# Binder side chains at the surface of a SnoaL-like protein

The target is a SnoaL-like domain-containing protein: MSLSVTGDKLNGMTENTTAHTTDHTTGTTFRPAGPPLPTWPAAPAPDTPSAVVTALWARMQARDWSGVAALLAPDAVVDWPVSAERLPDREAYVAVNAAYPEGWTVHEPRVIAQGSTVVSEVRVDHEEVGTHVAVSFWTVENGLITSGREYWTMPGSDPSPPWRAHHVRPL

The starting minibinder is: PPFLFGPSLPADILIKKFLLFMFAMKGDGKMEDWFREFIELYKRVKGREVSDEEERELRRAFRKNFERIRRRVRRRRA

In silico complex, binder last:
């Protein structure tokens, strides 16, 4: 195994002058034009299952990774059935989302809840790749997500076969 | 969100996702080296071989996206 000389200095936050600056430096302080903050209301201390999930997506958009972690139980499991993957705990969930190549914007989710079960539908637009939509089933207990099942899709990933092409129109 | 590599995805999308992943994980690299890795992934995802013609088209698209994405990633890091 070879030791790397630079592994621990990449996540610094650098303040530039004003609110319309972009984040720059070691790949983590680049600030896009316009704020990364969500454009929808979200409680800072969410107290209902639906508020927890609304805050999850708002904090995701803000890249507030410690705030995202605070909404999950330490052993929360999130399944991704489309890729047949399991994120086995909070650390995995946060790490995988934080590592997603920049260029994405989370839009206001649709959120419905019944008891401890919450369903969210969210659109995520990526500058290079395009649009993904996730429908996610969450279990929230005592203000924390204990499990999730997320169906991530990309519109157009299942092309219309010829037999139905004349029956459909583009979205 | 997962970085989907489904067989129904258009080649252009697969190229973009591959390149975004490689720049995120490796920093920078040589286009031809990464294309060799991409084409093997592409064959596995599609479940078939590719003709010489399709490989040439994929290489052209890969090169174009490689240069464009590299510039964008460098601006974000600067």
């Amino acid at each position: 195994m070879s030791l790397s000389v630079t592994g621990d200095k990449l996540n610094g936050m650098t303040e530039n002058t004003t609110a319309h600056t972009t984040d720059h430096t070691t790949g983590t302080t680049f600030r896009p034009a316009g704020p990364p903050l969500p454009t929808w209301p979200a409680a800072p201390a969410p107290d209902t299952p639906s508020a927890v999930v609304t805050a999850l997506w708002a904090r995701m958009q803000a890249r507030d990774w410690s705030g995202v972690a605070a909404l999950l139980a330490p052993d929360a499991v999130v399944d991704w059935p489309v890729s047949a993957e399991r994120l086995p705990d909070r650390e995995a969930y946060v790490a995988v989302n934080a590592a997603y190549p920049e260029g994405w914007t989370v839009h206001e989710p649709r959120v419905i809840a019944q008891g401890s079960t919450v369903v969210s539908e969210v659109r995520v637009d990526h500058e290079e790749v395009g649009t993904h939509v996730a429908v996610s089933f969450w279990t929230v207990e005592n203000g924390l997500i204990t499990s999730g099942r997320e169906y991530w899709t990309m519109p157009g990933s299942d092309p219309s076969p010829p037999w139905r092409a004349h029956h459909v129109r583009p979205l | 969100p997962p970085f989907l590599f489904g067989p129904s995805l258009p080649a252009d999308i697969l190229i973009k996702k591959f390149l975004l992943f490689m720049f995120a994980m490796k920093g920078d690299g040589k286009m031809e080296d990464w294309f060799r890795e991409f084409i093997e992934l592409y064959k596995r995802v599609k479940g078939r071989e590719v003709s010489d013609e399709e490989e040439r088209e994929l290489r052209r698209a890969f090169r174009k996206n490689f240069e464009r994405i590299r510039r964008r990633v460098r601006r974000r890091r600067a």

All structures and outcomes here come from a model's predictions, and none from an experiment.

## The N-terminal loop and the helices

Will the binder changes Pro2Lys/Lys17Met let it engage the target more strongly in the model?

Prediction: Yes, more strongly. In the binder's N-terminal loop, Lys2 keeps proline's contacts with target Trp80 and Trp152 and adds a hydrogen bond to target Ser83, as suits a long chain with a polar tip. In helix 1, Met17 stays against target Val129 and trades a hydrogen bond to target His132 for contact with target Met154. The binder also shifts, and neither change can be credited alone. This design becomes the parent, on which further changes are made.

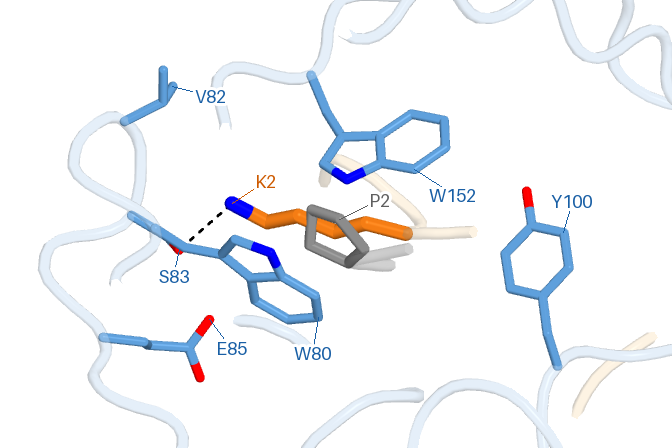
Pro2Lys, with the old side chain gray, the new one orange, and target residues including Trp80, Ser83 and Trp152 blue. The close-ups each come from a single predicted structure, whose polar contacts are dashed; a bond that most other predictions lack is treated as absent in the text.

True or false: Leu4Met/Phe5Tyr would cost the binder some of its predicted binding.

Prediction: False; binding is retained at about the same level. Loop residue Met4 meets target Trp152, Thr153 and Met154 just as leucine does. Binder Phe5 rests on target Leu3, whereas Tyr5 only grazes target Val5 and Lys9. The parent stays.

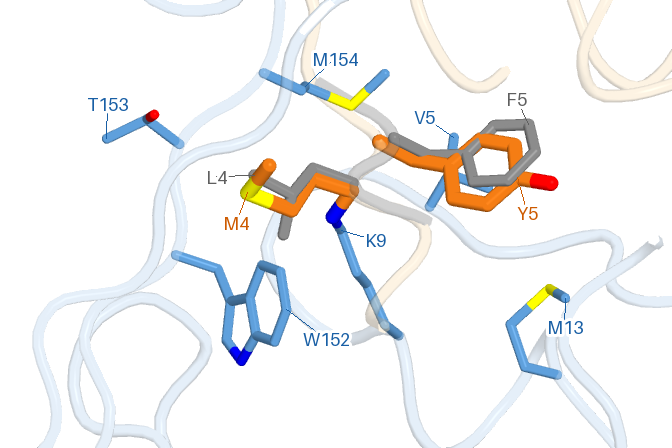
Leu4Met/Phe5Tyr near target Val5, Lys9, Trp152 and Met154, with the old binder laid onto the new pose.

Would you expect Leu20Trp/Arg72Gln to loosen this binder's hold on the target?

Prediction: Yes, it loosens greatly, and the binder cannot be placed reliably. In the parent, Leu20 of helix 1 sits against target Pro101, His126 and Glu128, while Arg72 of helix 3 forms a salt bridge with that glutamate. Tryptophan may be too bulky, and glutamine lacks the charge. Both changes are dropped.

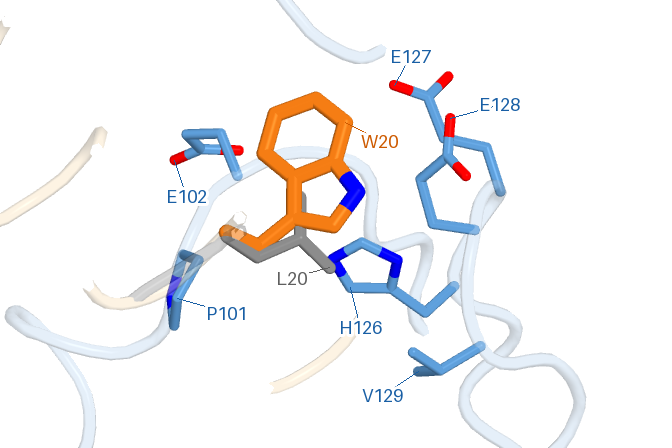
Leu20Trp laid onto the parent's pose, among target Pro101, His126 and Glu128.

What is the expected affinity change for Pro1Asp/Arg76Ala?

Prediction: A decrease. Binder Pro1 nestles against target Asn97, Tyr100 and Trp104, but Asp1 finds no lasting partner. In helix 3, Ala76 merely brushes target Phe30, giving up arginine's contact with target Glu102 and salt bridge to target Glu127. The binder moves and its Lys2 loses its contacts too, so the damage could come from either end. The parent is kept.

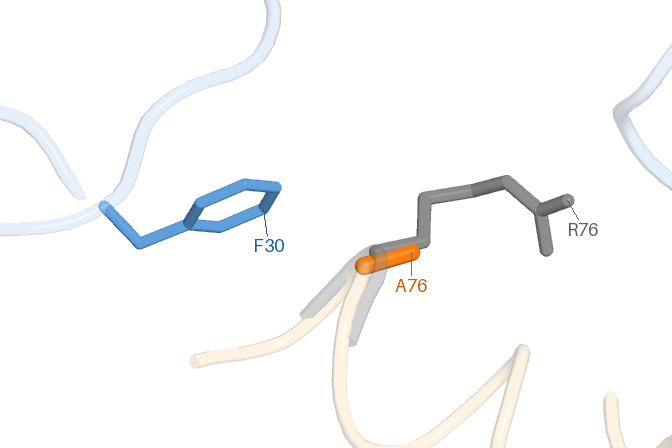
Arg76Ala beside target Phe30, with the old binder laid onto the new pose.

Is Pro1Gly/Phe5Tyr predicted to let the binder engage the target more strongly?

Prediction: No, less strongly. Binder Gly1 replaces proline's packing with backbone hydrogen bonds to target Ser83 and Glu85, while binder Lys2 gains other contacts but loses its own bond to that serine. Binder Tyr5 extends from target Leu3 onto Ser4 and Val5. Since Phe5Tyr is tolerated alongside Leu4Met, the missing proline ring is the likelier cause. Neither change is kept.

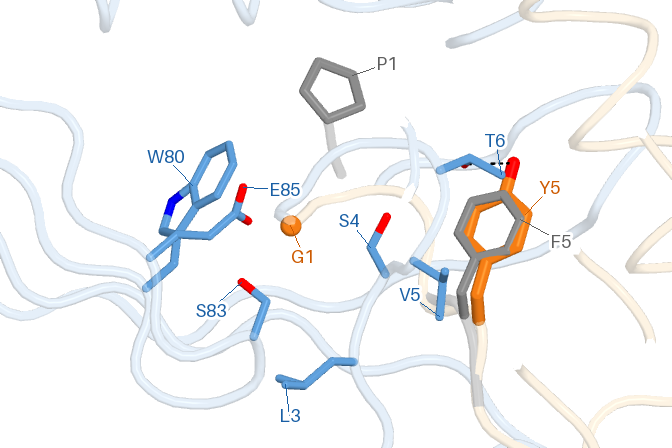
Pro1Gly/Phe5Tyr near target Leu3, Ser4, Val5, Ser83 and Glu85, with the old binder laid onto the new pose.

True or false: Lys2Phe/Ala24Arg would cost the binder some of its modelled binding.

Prediction: True, binding is lost, and the binder's placement becomes uncertain. Phenylalanine cannot make lysine's hydrogen bond to target Ser83, and arginine may crowd the spot where the small Ala24 of helix 1 touches target Pro101. The parent stands.

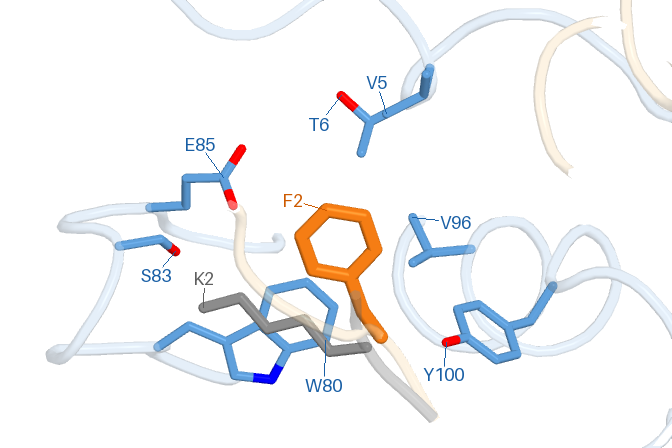
Lys2Phe with target Trp80, Ser83, Glu85 and Tyr100.

## Around the target's Met154 and Glu128

Would you expect Leu4Val/Ser8Gly to loosen the binder's hold?

Prediction: No, it tightens it. In the binder's loop, the smaller Val4 still reaches target Trp152, Thr153 and Met154. Gly8 loses serine's contact with target Pro159 but bonds to the backbone of target Ser157 through its own backbone. As the binder resettles, its Phe3 meets target His126 and its Ile13 meets target Val129. A trimmer, more pliable loop may seat better. Both changes pass into the parent.

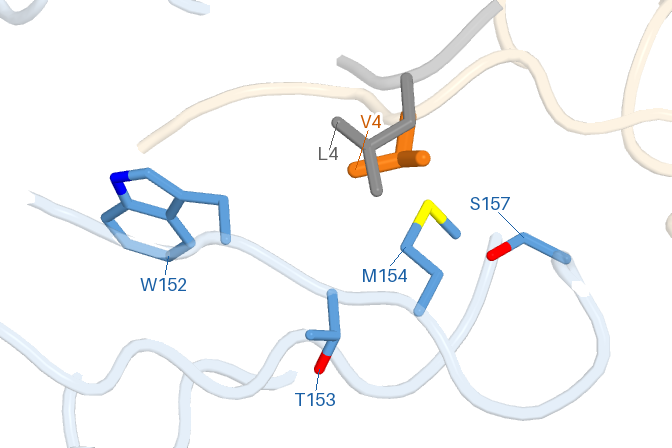
Leu4Val with target Trp152, Thr153, Met154 and Ser157.

What affinity change is expected for Lys2Met/Arg72Glu?

Prediction: A large decrease. Binder Met2 keeps target Trp80 and Trp152 and adds target Met1, but forfeits the hydrogen bond to target Ser83. Binder Arg72 pairs with target Glu127 and Glu128, whereas Glu72 puts a negative charge beside the latter. Repulsion in place of attraction is a plausible cause, though position 2 may contribute. The design is set aside.

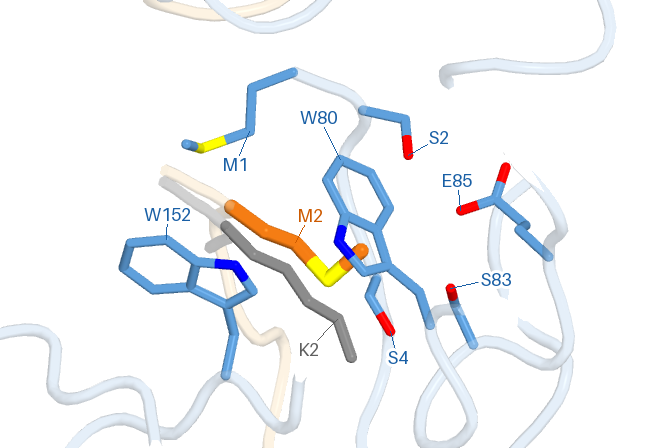
Lys2Met near target Met1, Trp80, Ser83 and Trp152, with the old binder laid onto the new pose.

Will Leu9Val/Arg44Glu let the modelled binder engage the target more strongly?

Prediction: No, about as strongly. Loop position 9 moves from target Ser157 to Met154, and position 44 in helix 2 has no stable contact either way. Binder Val4 gains a backbone hydrogen bond to target His132 while binder Gly8 loses its bond to target Ser157, so gains and losses may cancel. The parent is unchanged.

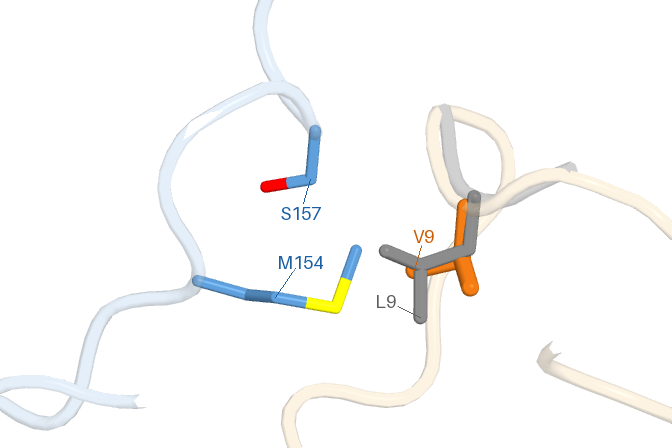
Leu9Val beside target Met154 and Ser157, with the old binder laid onto the new pose.

True or false: Val4Gln/Arg72Asn would cost the binder some of its computed binding.

Prediction: True, some binding is lost. The binder's polar Gln4 leaves target Trp152, Thr153 and Met154 for target Ser4, Thr6 and Ser83. Binder Asn72 offers target Glu128 a hydrogen bond where arginine makes salt bridges. Lost hydrophobic packing and lost charge pairing could each matter. The parent remains.

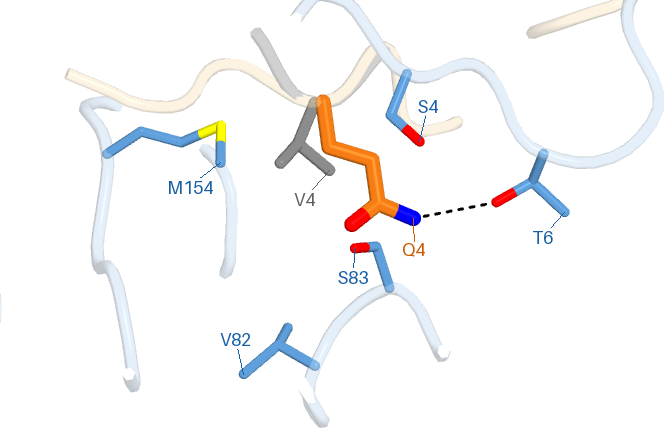
Val4Gln near target Ser4, Thr6, Ser83 and Met154, with the old binder laid onto the new pose.

## Around the target's Pro101 and Ser157

Would you expect Phe21Glu/Glu55Leu to loosen the hold on the target?

Prediction: No, it tightens it. Glu21 in helix 1 lies against target Pro101 as phenylalanine does, and position 55 in helix 3 has no lasting contact before or after, so the local contacts do not explain the gain. It may come from a shift that gives binder Lys2 a salt bridge with target Glu85 and lays binder Arg72 against target Glu128. This is the new parent.

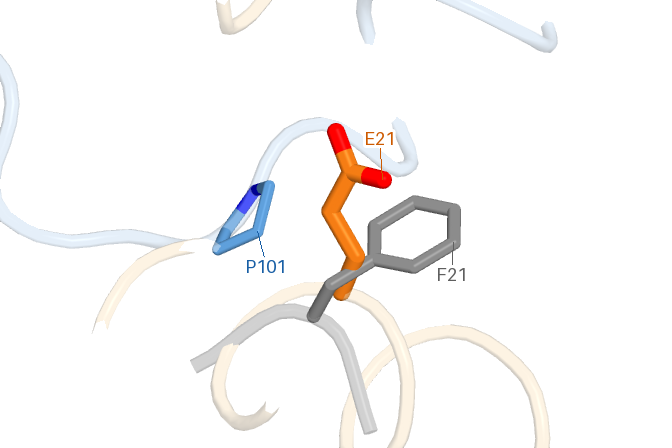
Phe21Glu beside target Pro101.

What is the expected affinity change for Gly8Ser/Leu9Tyr?

Prediction: A large decrease, with no dependable structure for the complex. In the parent, Gly8 bonds to the backbone of target Ser157, and Leu9 rests on that serine and target Met154. Earlier parents accommodate Ser8, so suspicion falls more on the bulky tyrosine. Neither change is carried forward.

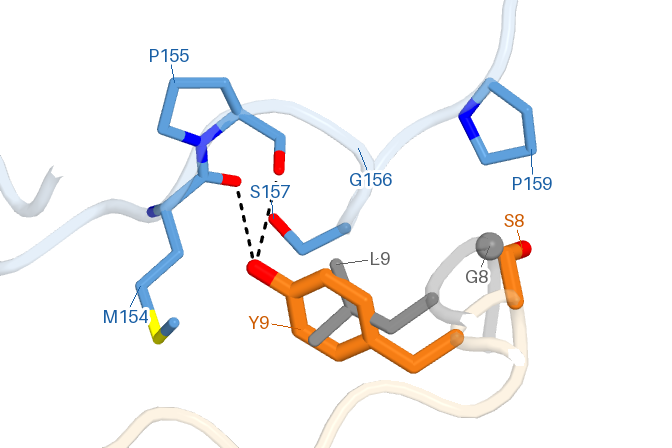
Gly8Ser/Leu9Tyr with target Met154, Ser157 and Pro159.

Is Gly6His/Glu21Ser predicted to make the binder engage more strongly?

Prediction: No, far less strongly. Binder Gly6 only skims target Ser157, whereas His6 presses against it and bonds to its backbone, and binder Gly8 loses its bond there. Binder Ser21 hardly reaches target Pro101. Histidine may displace a better loop arrangement, or serine may be too short. The parent stays.

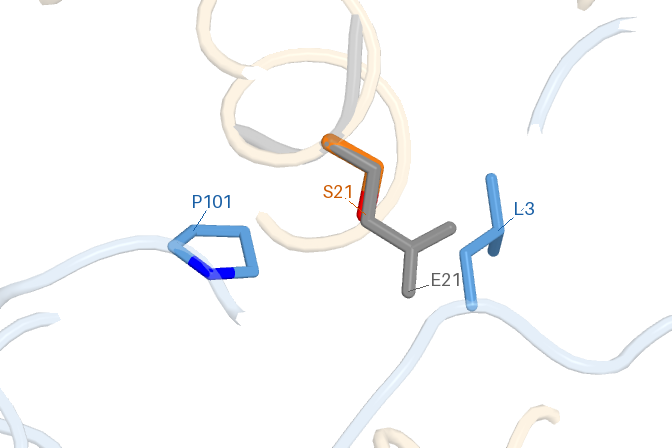
Glu21Ser near target Leu3 and Pro101, with the old binder laid onto the new pose.

True or false: Pro1Asp/Leu9Phe would cost the binder some of its predicted binding.

Prediction: True, much binding is lost, and no trustworthy pose emerges. The parent's Pro1 sits among target Asn97, Tyr100, Trp104, Val124 and Trp152, a largely nonpolar pocket ill suited to aspartate. Phenylalanine puts a ring where binder Leu9 meets target Met154 and Ser157. Both echo earlier setbacks, and both are discarded.

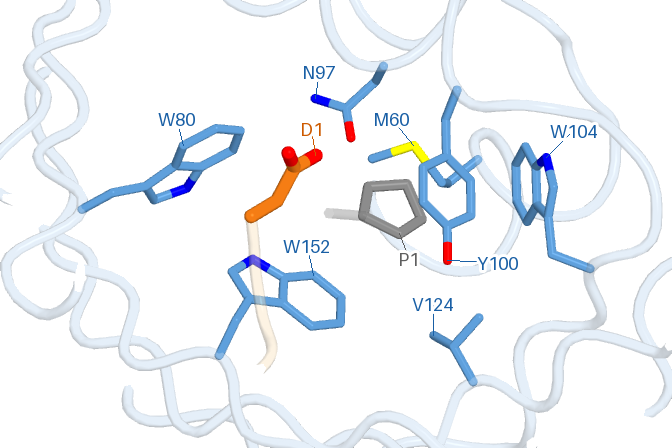
Pro1Asp laid onto the parent's pose, among target Asn97, Tyr100, Trp104, Val124 and Trp152.

Would you expect Phe3Met/Leu9Val to loosen this binder's hold?

Prediction: No, it tightens it. Loop residue Met3 keeps target Tyr100 and Pro101 but gives up target His126, Val129 and His132, while binder Val9 keeps leucine's partners. Binder Val4 now touches target His132 and bonds to it through its backbone, perhaps helped by the flexible methionine. Yet that bond also appears with Leu9Val/Arg44Glu without benefit, so the contacts explain the gain only partly. Both changes join the parent.

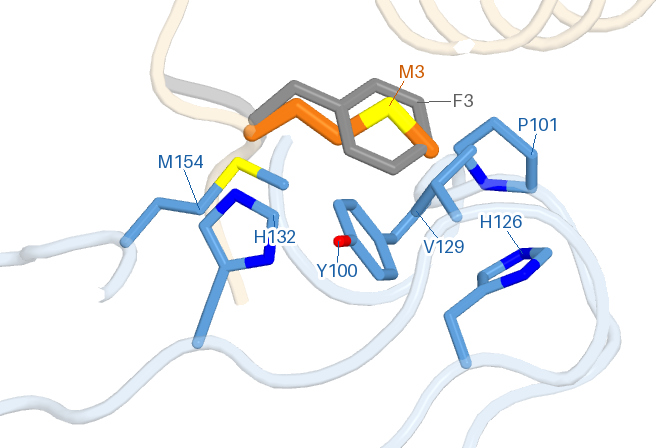
Phe3Met with target Tyr100, Pro101, His126, Val129 and His132.

What affinity change is expected for Met17Asp/Leu20Gln?

Prediction: A large decrease, and the model cannot settle on a placement. In the parent's helix 1, Met17 covers target Val129, and Leu20 lies against target Pro101 and Glu128. Charged and polar replacements probably spoil this hydrophobic face, since they are costly to remove from water. The parent is kept.

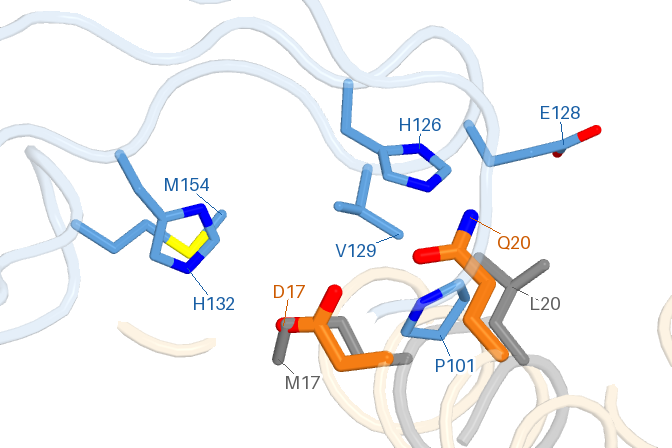
Met17Asp/Leu20Gln laid onto the parent's pose, near target Pro101, Glu128 and Val129.

## The whole interface

The best design carries Pro2Lys/Phe3Met/Leu4Val/Ser8Gly/Leu9Val/Lys17Met/Phe21Glu/Glu55Leu. It is predicted to bind far better than the start, with a confidently modelled interface.

Its sequence is: PKMVFGPGVPADILIKMFLLEMFAMKGDGKMEDWFREFIELYKRVKGREVSDEELRELRRAFRKNFERIRRRVRRRRA

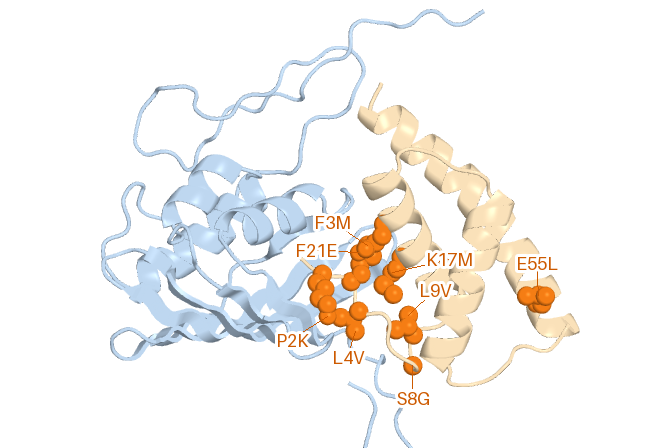
The final complex, with the target pale blue, the binder pale orange, and side chains that differ from the start as orange spheres.

In the binder's loop, the predictions favor Pro1 in the target's aromatic pocket, and Lys2 lying along target Trp80 and Trp152 while bonding to target Ser83. They favor modest hydrophobic side chains at binder positions 3, 4 and 9, with Gly8 against the backbone of target Ser157. On the helices, they favor nonpolar Met17 and Leu20 over target Val129 and Pro101, and arginines at 68, 72 and 76 facing target Glu127 and Glu128, although binder Arg68 is never varied.

Because the changes come in pairs, the warnings are inferences. The predictions argue against replacing the binder's Pro1 or Lys2, putting aromatic rings at 9 or 20, making 4, 17 or 20 more polar, and removing the positive charge at 72 or 76 or reversing it at 72.